Mutating a nanobody against a YbgC/FadM family acyl-CoA thioesterase

Target, a bacterial YbgC/FadM family thioesterase: MENRLAVKVYYEDTDALGVVYYANYLKYFERSRTELIAGMGKTVREWNEDGYNFVVVKMTIKFHQPGKLGDECEVRTKIVPGSDYKLKMHQRLYRGEQLLTEADVHIACLDEDLTIRELPEMLVVWDDD

Starting nanobody: QVQLQESGGGTVQPGGSLKLSCSAAPELSKYIKFSGWFRQAPGQEREFVAGITYKKGSTYYADSVKGRFTISRDNAMNAVYLQMNSVKAEDTAVYYCAARVKKEVSGREVRHQYWGQGTQVTVSS

A model of the two together, with the target as the first chain:
Amino acid sequence: MENRLAVKVYYEDTDALGVVYYANYLKYFERSRTELIAGMGKTVREWNEDGYNFVVVKMTIKFHQPGKLGDECEVRTKIVPGSDYKLKMHQRLYRGEQLLTEADVHIACLDEDLTIRELPEMLVVWDDD
Amino acid sequence: QVQLQESGGGTVQPGGSLKLSCSAAPELSKYIKFSGWFRQAPGQEREFVAGITYKKGSTYYADSVKGRFTISRDNAMNAVYLQMNSVKAEDTAVYYCAARVKKEVSGREVRHQYWGQGTQVTVSS
Repeated sequence: MENRLAVKVYYEDTDALGVVYYANYLKYFERSRTELIAGMGKTVREWNEDGYNFVVVKMTIKFHQPGKLGDECEVRTKIVPGSDYKLKMHQRLYRGEQLLTEADVHIACLDEDLTIRELPEMLVVWDDD
Repeated sequence: QVQLQESGGGTVQPGGSLKLSCSAAPELSKYIKFSGWFRQAPGQEREFVAGITYKKGSTYYADSVKGRFTISRDNAMNAVYLQMNSVKAEDTAVYYCAARVKKEVSGREVRHQYWGQGTQVTVSS
């Protein structure tokens, strides 16, 4: 399962060096994660209403090339093998064929009392044969 | 050794109906926690269509099929079904059954996802 989300770099995204301020990549990635989940049967809001609350517990991010004002990019997000309690995603931001930024993201699921619970089974990817 | 077997694929006219079936081997079915239908059109990635959990029987659908497709399960037959109604040209694809299994082996939980071989659905005049 993969989401592809178009992202344009706006002036508000850039820093004094004229490139995307590093923290804004996390926002681009989050939007793509929200869309990926929505395409799998329930939106994040619907999951929240059912007592499933997703929280990022770890992110490892690598910056290869800077995004620049006016760039038209694509976020690509896929679920990778994880566990019943850990949703793992691999995310990449591209400008054309050029990889700008990539991340590995670990997500846990909490109930309404903020206690860890099993992920919805449809969001878990297990290894194939 | 076939663990999951799809059937019921074929050609159907737009607006028509078709029912797909997925049979699980009896030994497999007692460990299944989730079954689903996925599809793949030529040149596209495999996409989720519908899923059903075994604990609560909750059902989930991709936005593109909500209100048209229904997933259901028959425990006695070890089978999962996809009722496809009001089909569209965009539904043309190979449909795959999937099952996610958990069982305990030597004190450790083993998890695995099985796939069927696929069944073709073609929506054409």

Numbering is sequential along each chain. The target site includes Met1, Glu2, Gly39 through Lys42, Trp47, Asp84 and a hydrophobic, acidic tail from Glu121 onward. All structures and binding effects here are computed, not measured. Each variant is compared with the template, the best design so far, and mutations are always in the nanobody.

1. What does Arg100 to Tyr do in CDR3? It is predicted to be deleterious. Arginine hydrogen bonds to the backbone of target Glu121 and Val124 and rests against Trp126. The variant has no reliable pose, perhaps because tyrosine cannot reproduce that bonding.

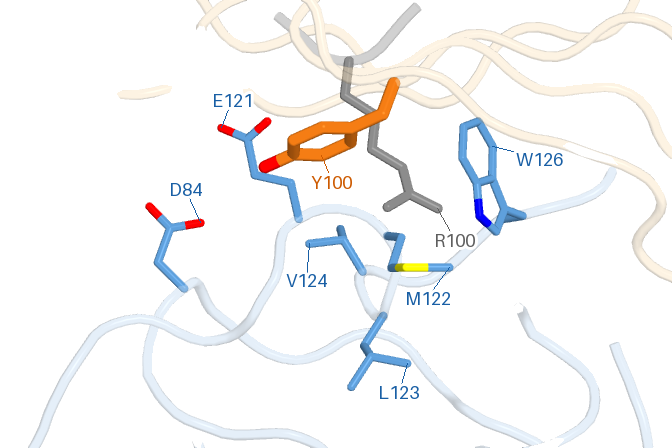
Arg100 to Tyr near target Glu121, Val124 and Trp126, with the old side chain gray, the new one orange and target residues blue. In every panel, a dashed line is a polar contact in that particular model; only those that persist from model to model count as bonds in the text.

2. Does Tyr114 to Phe matter? It is predicted to be neutral, so the template stays. Neither ring at this CDR3 position keeps contact with the target, which may explain why the hydroxyl is dispensable.

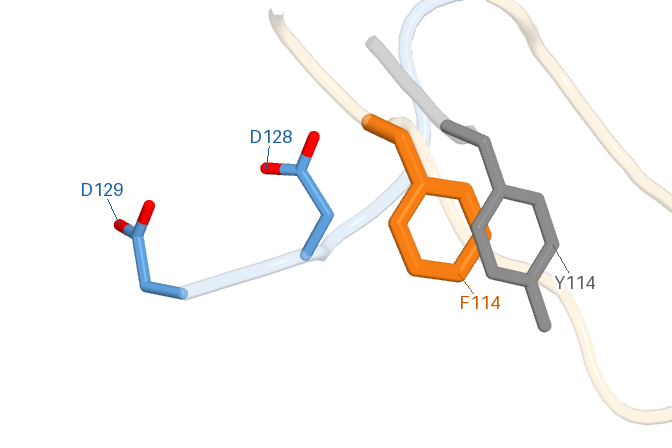
Tyr114 to Phe, with target Asp128 and Asp129.

3. How does Arg100 to Leu fare? The calculation disfavors it. Leucine could in principle lie against target Trp126, but its side chain offers no hydrogen bonds, and no dependable pose emerges.

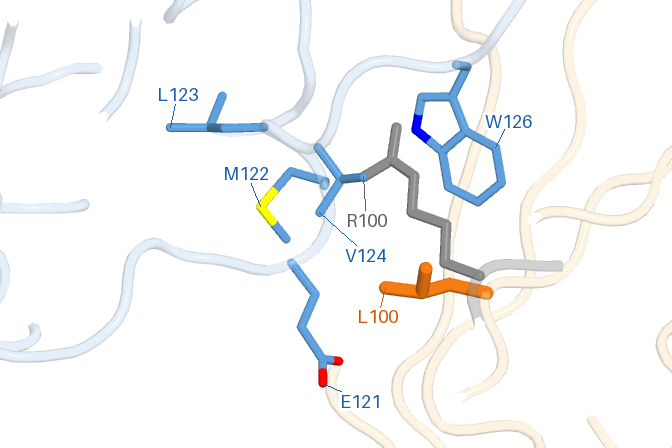
Arg100 to Leu, with target Glu121, Val124 and Trp126.

4. What about Gln113 to Arg in CDR3? The predicted effect is negative. Glutamine only grazes target Trp126, Asp127 and Asp128. A positive charge might seem to suit those aspartates, but the variant's placement is uncertain, leaving the loss unexplained.

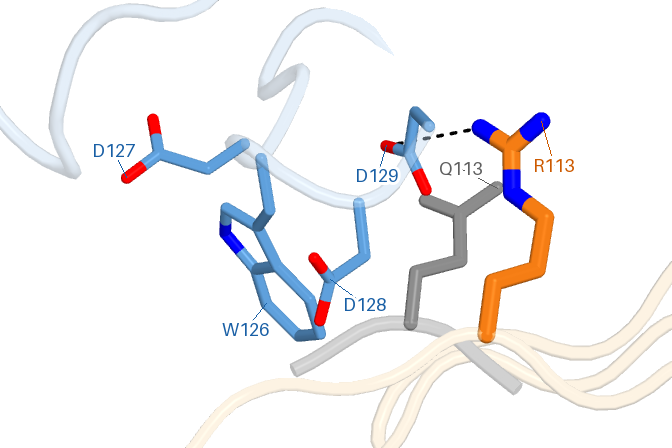
Gln113 to Arg, with target Trp126 through Asp129.

5. What happens with Tyr60 to Gly plus Arg100 to Lys? The variant is a poorer predicted binder, with no settled pose. Glycine removes a CDR2 ring that lies against target Lys42, Trp47 and Met122, while lysine keeps arginine's charge without its branched hydrogen bond donors. Either could be responsible.

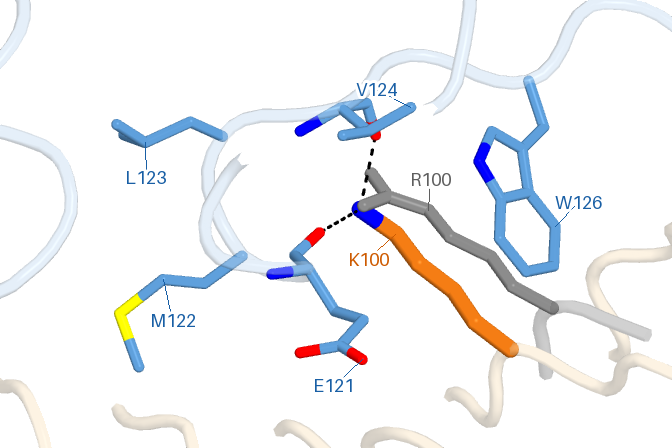
Arg100 to Lys, with target Glu121, Val124 and Trp126.

6. What does Tyr60 to Arg do? It is predicted to destabilize the complex, and no clear pose forms. Losing the ring beside target Trp47 and adding positive charge near Lys42 are both plausible costs.

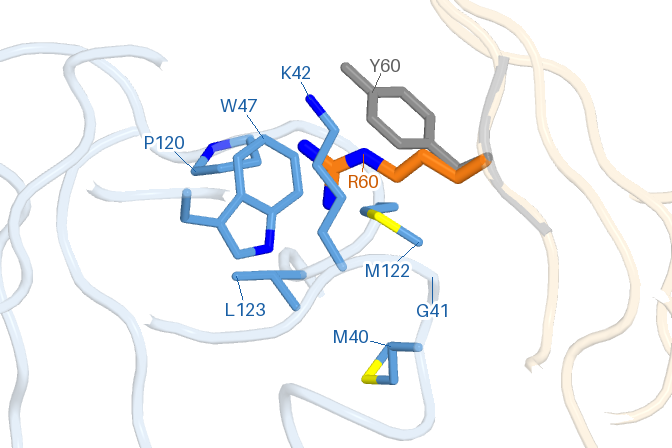
Tyr60 to Arg, laid onto the template's pose, with target Lys42, Trp47 and Met122.

7. How does Arg100 to Glu compare? It is predicted to be deleterious, leaving the pose unresolved. A carboxylate cannot donate hydrogen bonds to the target backbone and may repel Glu121. Every replacement tried here lacks arginine's guanidinium group, the likely common problem.

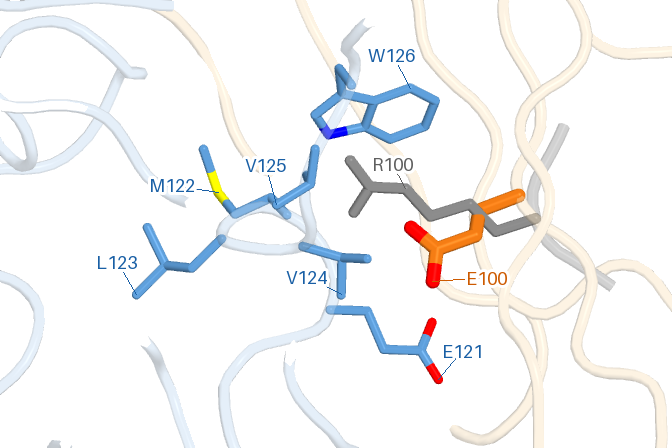
Arg100 to Glu, with target Glu121 through Trp126.

8. What if Tyr60 to Arg accompanies Arg100 to Lys? The pair is disfavored by the calculation and cannot be placed reliably. Arg60 is already unfavorable alone, so lysine's share is unknown. The starting nanobody remains the template.

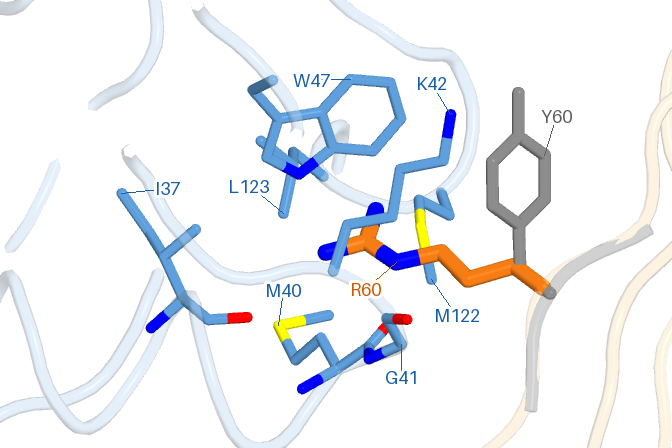
Tyr60 to Arg, overlaid on the template's pose, with target Lys42, Trp47 and Met122.

9. Does Lys56 to Asp in CDR2 change anything? It is predicted to be beneficial and becomes the template. Neither residue touches the target consistently, although nanobody Thr53 now meets target Glu121. The benefit may be indirect, and the contacts do not establish its cause.

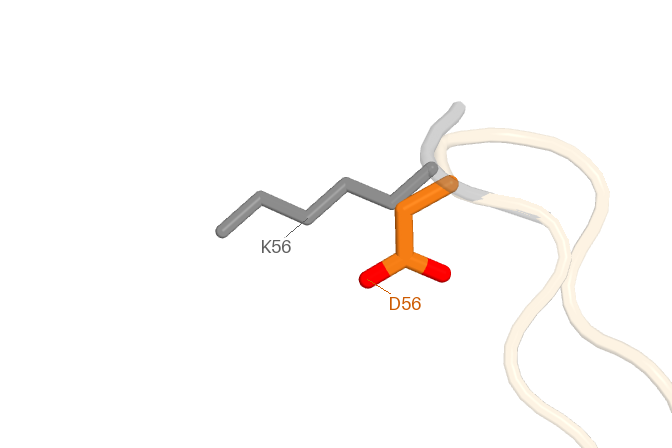
Lys56 to Asp, with no target residue close enough to draw.

10. What comes of Tyr60 to Leu with Gln113 to Glu? The predicted effect is strongly negative, and the pose becomes uncertain. Leucine may fit the surface around target Trp47 less well than a flat ring, and glutamate may repel target Asp127 and Asp128. Their effects cannot be separated.

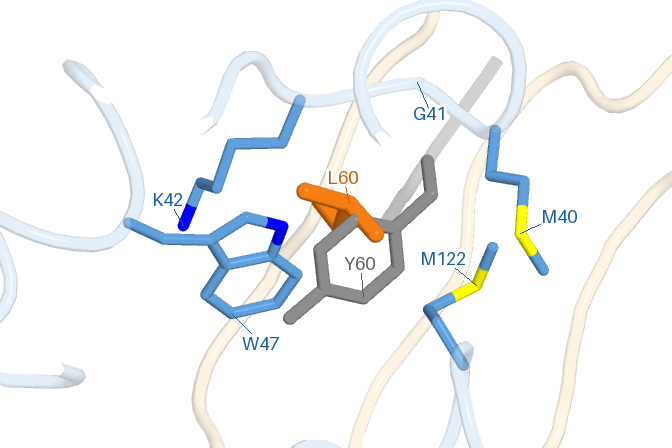
Tyr60 to Leu, with target Lys42, Trp47 and Met122.

11. How does Gln113 to Asn fare? It is predicted to stabilize the complex and is carried forward. Where glutamine brushes target Asp127 and Asp128, asparagine hydrogen bonds to Asp128 and the Val125 backbone and lies against Trp126. Being one carbon shorter apparently positions the amide better. Nanobody Phe34 and Phe38 also reach target Trp126, and Phe48 trades target Met122 for Gly41. Nanobody Thr53 and Lys102 lose their packing with target Glu121 and Trp126, respectively.

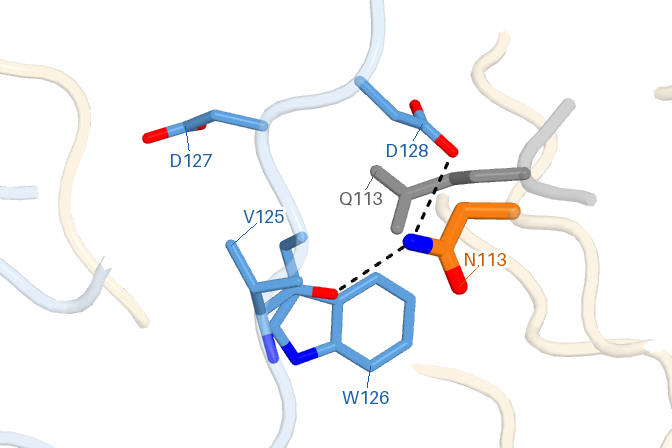
Gln113 to Asn, with target Val125, Trp126 and Asp128.

12. What about Phe34 to Trp together with Asn113 to Arg? This is a much poorer predicted binder, without a trustworthy pose. Phe34 in CDR1 sits against target Glu121, Met122 and Trp126, where tryptophan may be too bulky. Asparagine's hydrogen bonding amide goes too, so neither mutation can take the whole blame.

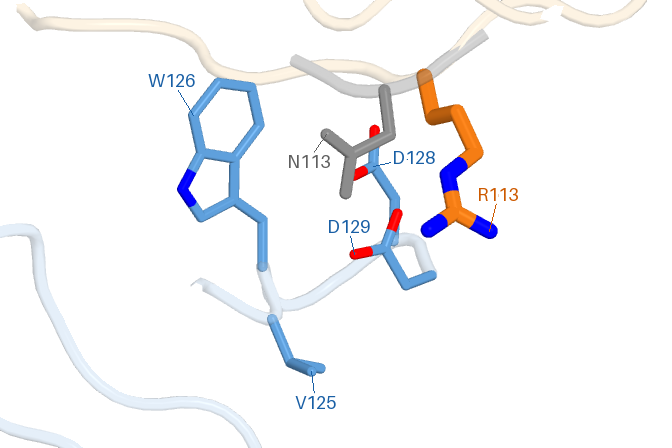
Asn113 to Arg, with target Val125, Trp126 and Asp128.

13. What does Phe34 to Tyr do? The calculation strongly disfavors it. The ring still touches target Glu121, Met122 and Trp126, while nanobody Lys102 gains a salt bridge to target Glu118 and nanobody Phe48 loses target Gly41. These shifts hardly explain so large a loss, though burying a hydroxyl could be costly.

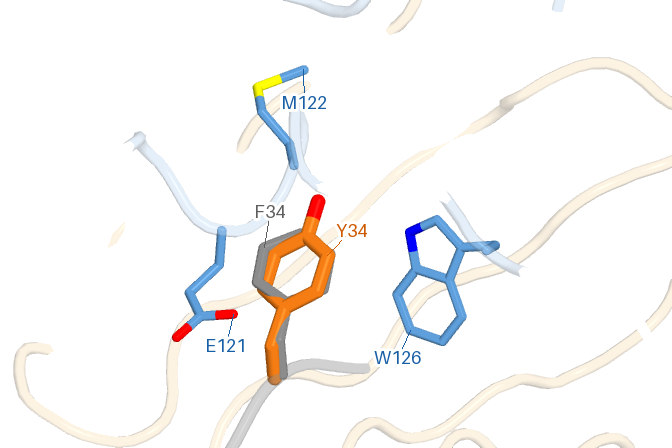
Phe34 to Tyr, with target Glu121, Met122 and Trp126.

14. What happens with Thr53 to Asn plus Lys102 to Arg? The predicted effect is positive, and both enter the template. Position 53 in CDR2 has no lasting target contact before or after. In CDR3, arginine keeps lysine's salt bridges to target Asp84 and Glu121 and adds packing against Glu121. That may help, but neither mutation is tested alone.

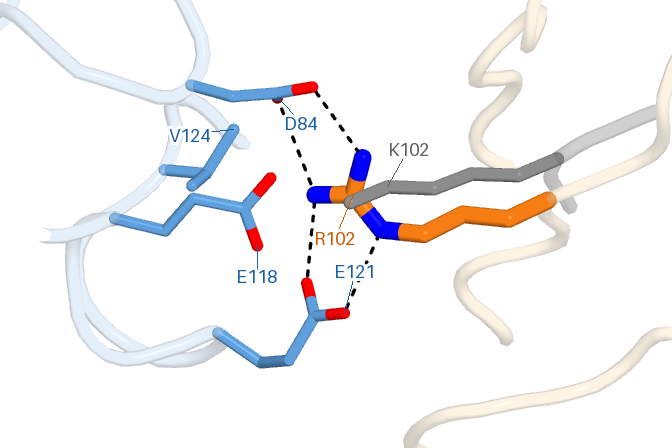
Lys102 to Arg, with target Asp84, Glu118 and Glu121.

15. How does Phe34 to Tyr behave on this template? It is predicted to be deleterious and is not kept. The ring retains its target neighbors, while nanobody Glu109 approaches the similarly charged target Glu118. Since the surrounding shifts differ between the two tyrosine variants, the hydroxyl itself seems the likelier shared cause.

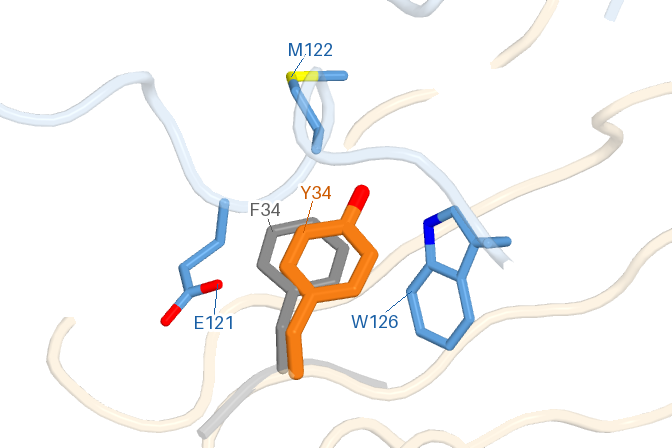
Phe34 to Tyr, beside target Glu121, Met122 and Trp126.

The best design is variant 14, a far better predicted binder than the start, with a confidently modelled interface. It carries Thr53 to Asn, Lys56 to Asp, Lys102 to Arg and Gln113 to Asn.

Final nanobody: QVQLQESGGGTVQPGGSLKLSCSAAPELSKYIKFSGWFRQAPGQEREFVAGINYKDGSTYYADSVKGRFTISRDNAMNAVYLQMNSVKAEDTAVYYCAARVRKEVSGREVRHNYWGQGTQVTVSS

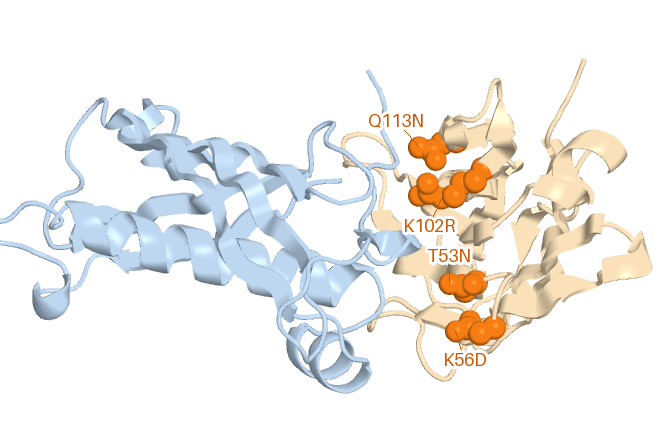
The final complex, with the target pale blue, the nanobody pale orange and the mutated side chains as orange spheres.

The predictions favor a binder that hydrogen bonds to the backbone of the target's tail while surrounding its Trp126. Nanobody Arg100 and the short amide of Asn113 do both. Aromatic nanobody residues cover the hydrophobic surface: Phe34 and Phe38 meet target Met122 and Trp126, Phe48 meets Met40, and Tyr60 meets Lys42 and Trp47. Nanobody Arg102 and Arg111 supply positive charge for target Asp84, and the nanobody's Asp56 is favored without direct contact.

The calculations argue against replacing nanobody Arg100 or Tyr60, adding a hydroxyl to Phe34, or putting arginine at 113. Even beside an acidic tail, shape and hydrogen bond geometry appear to matter more than added positive charge.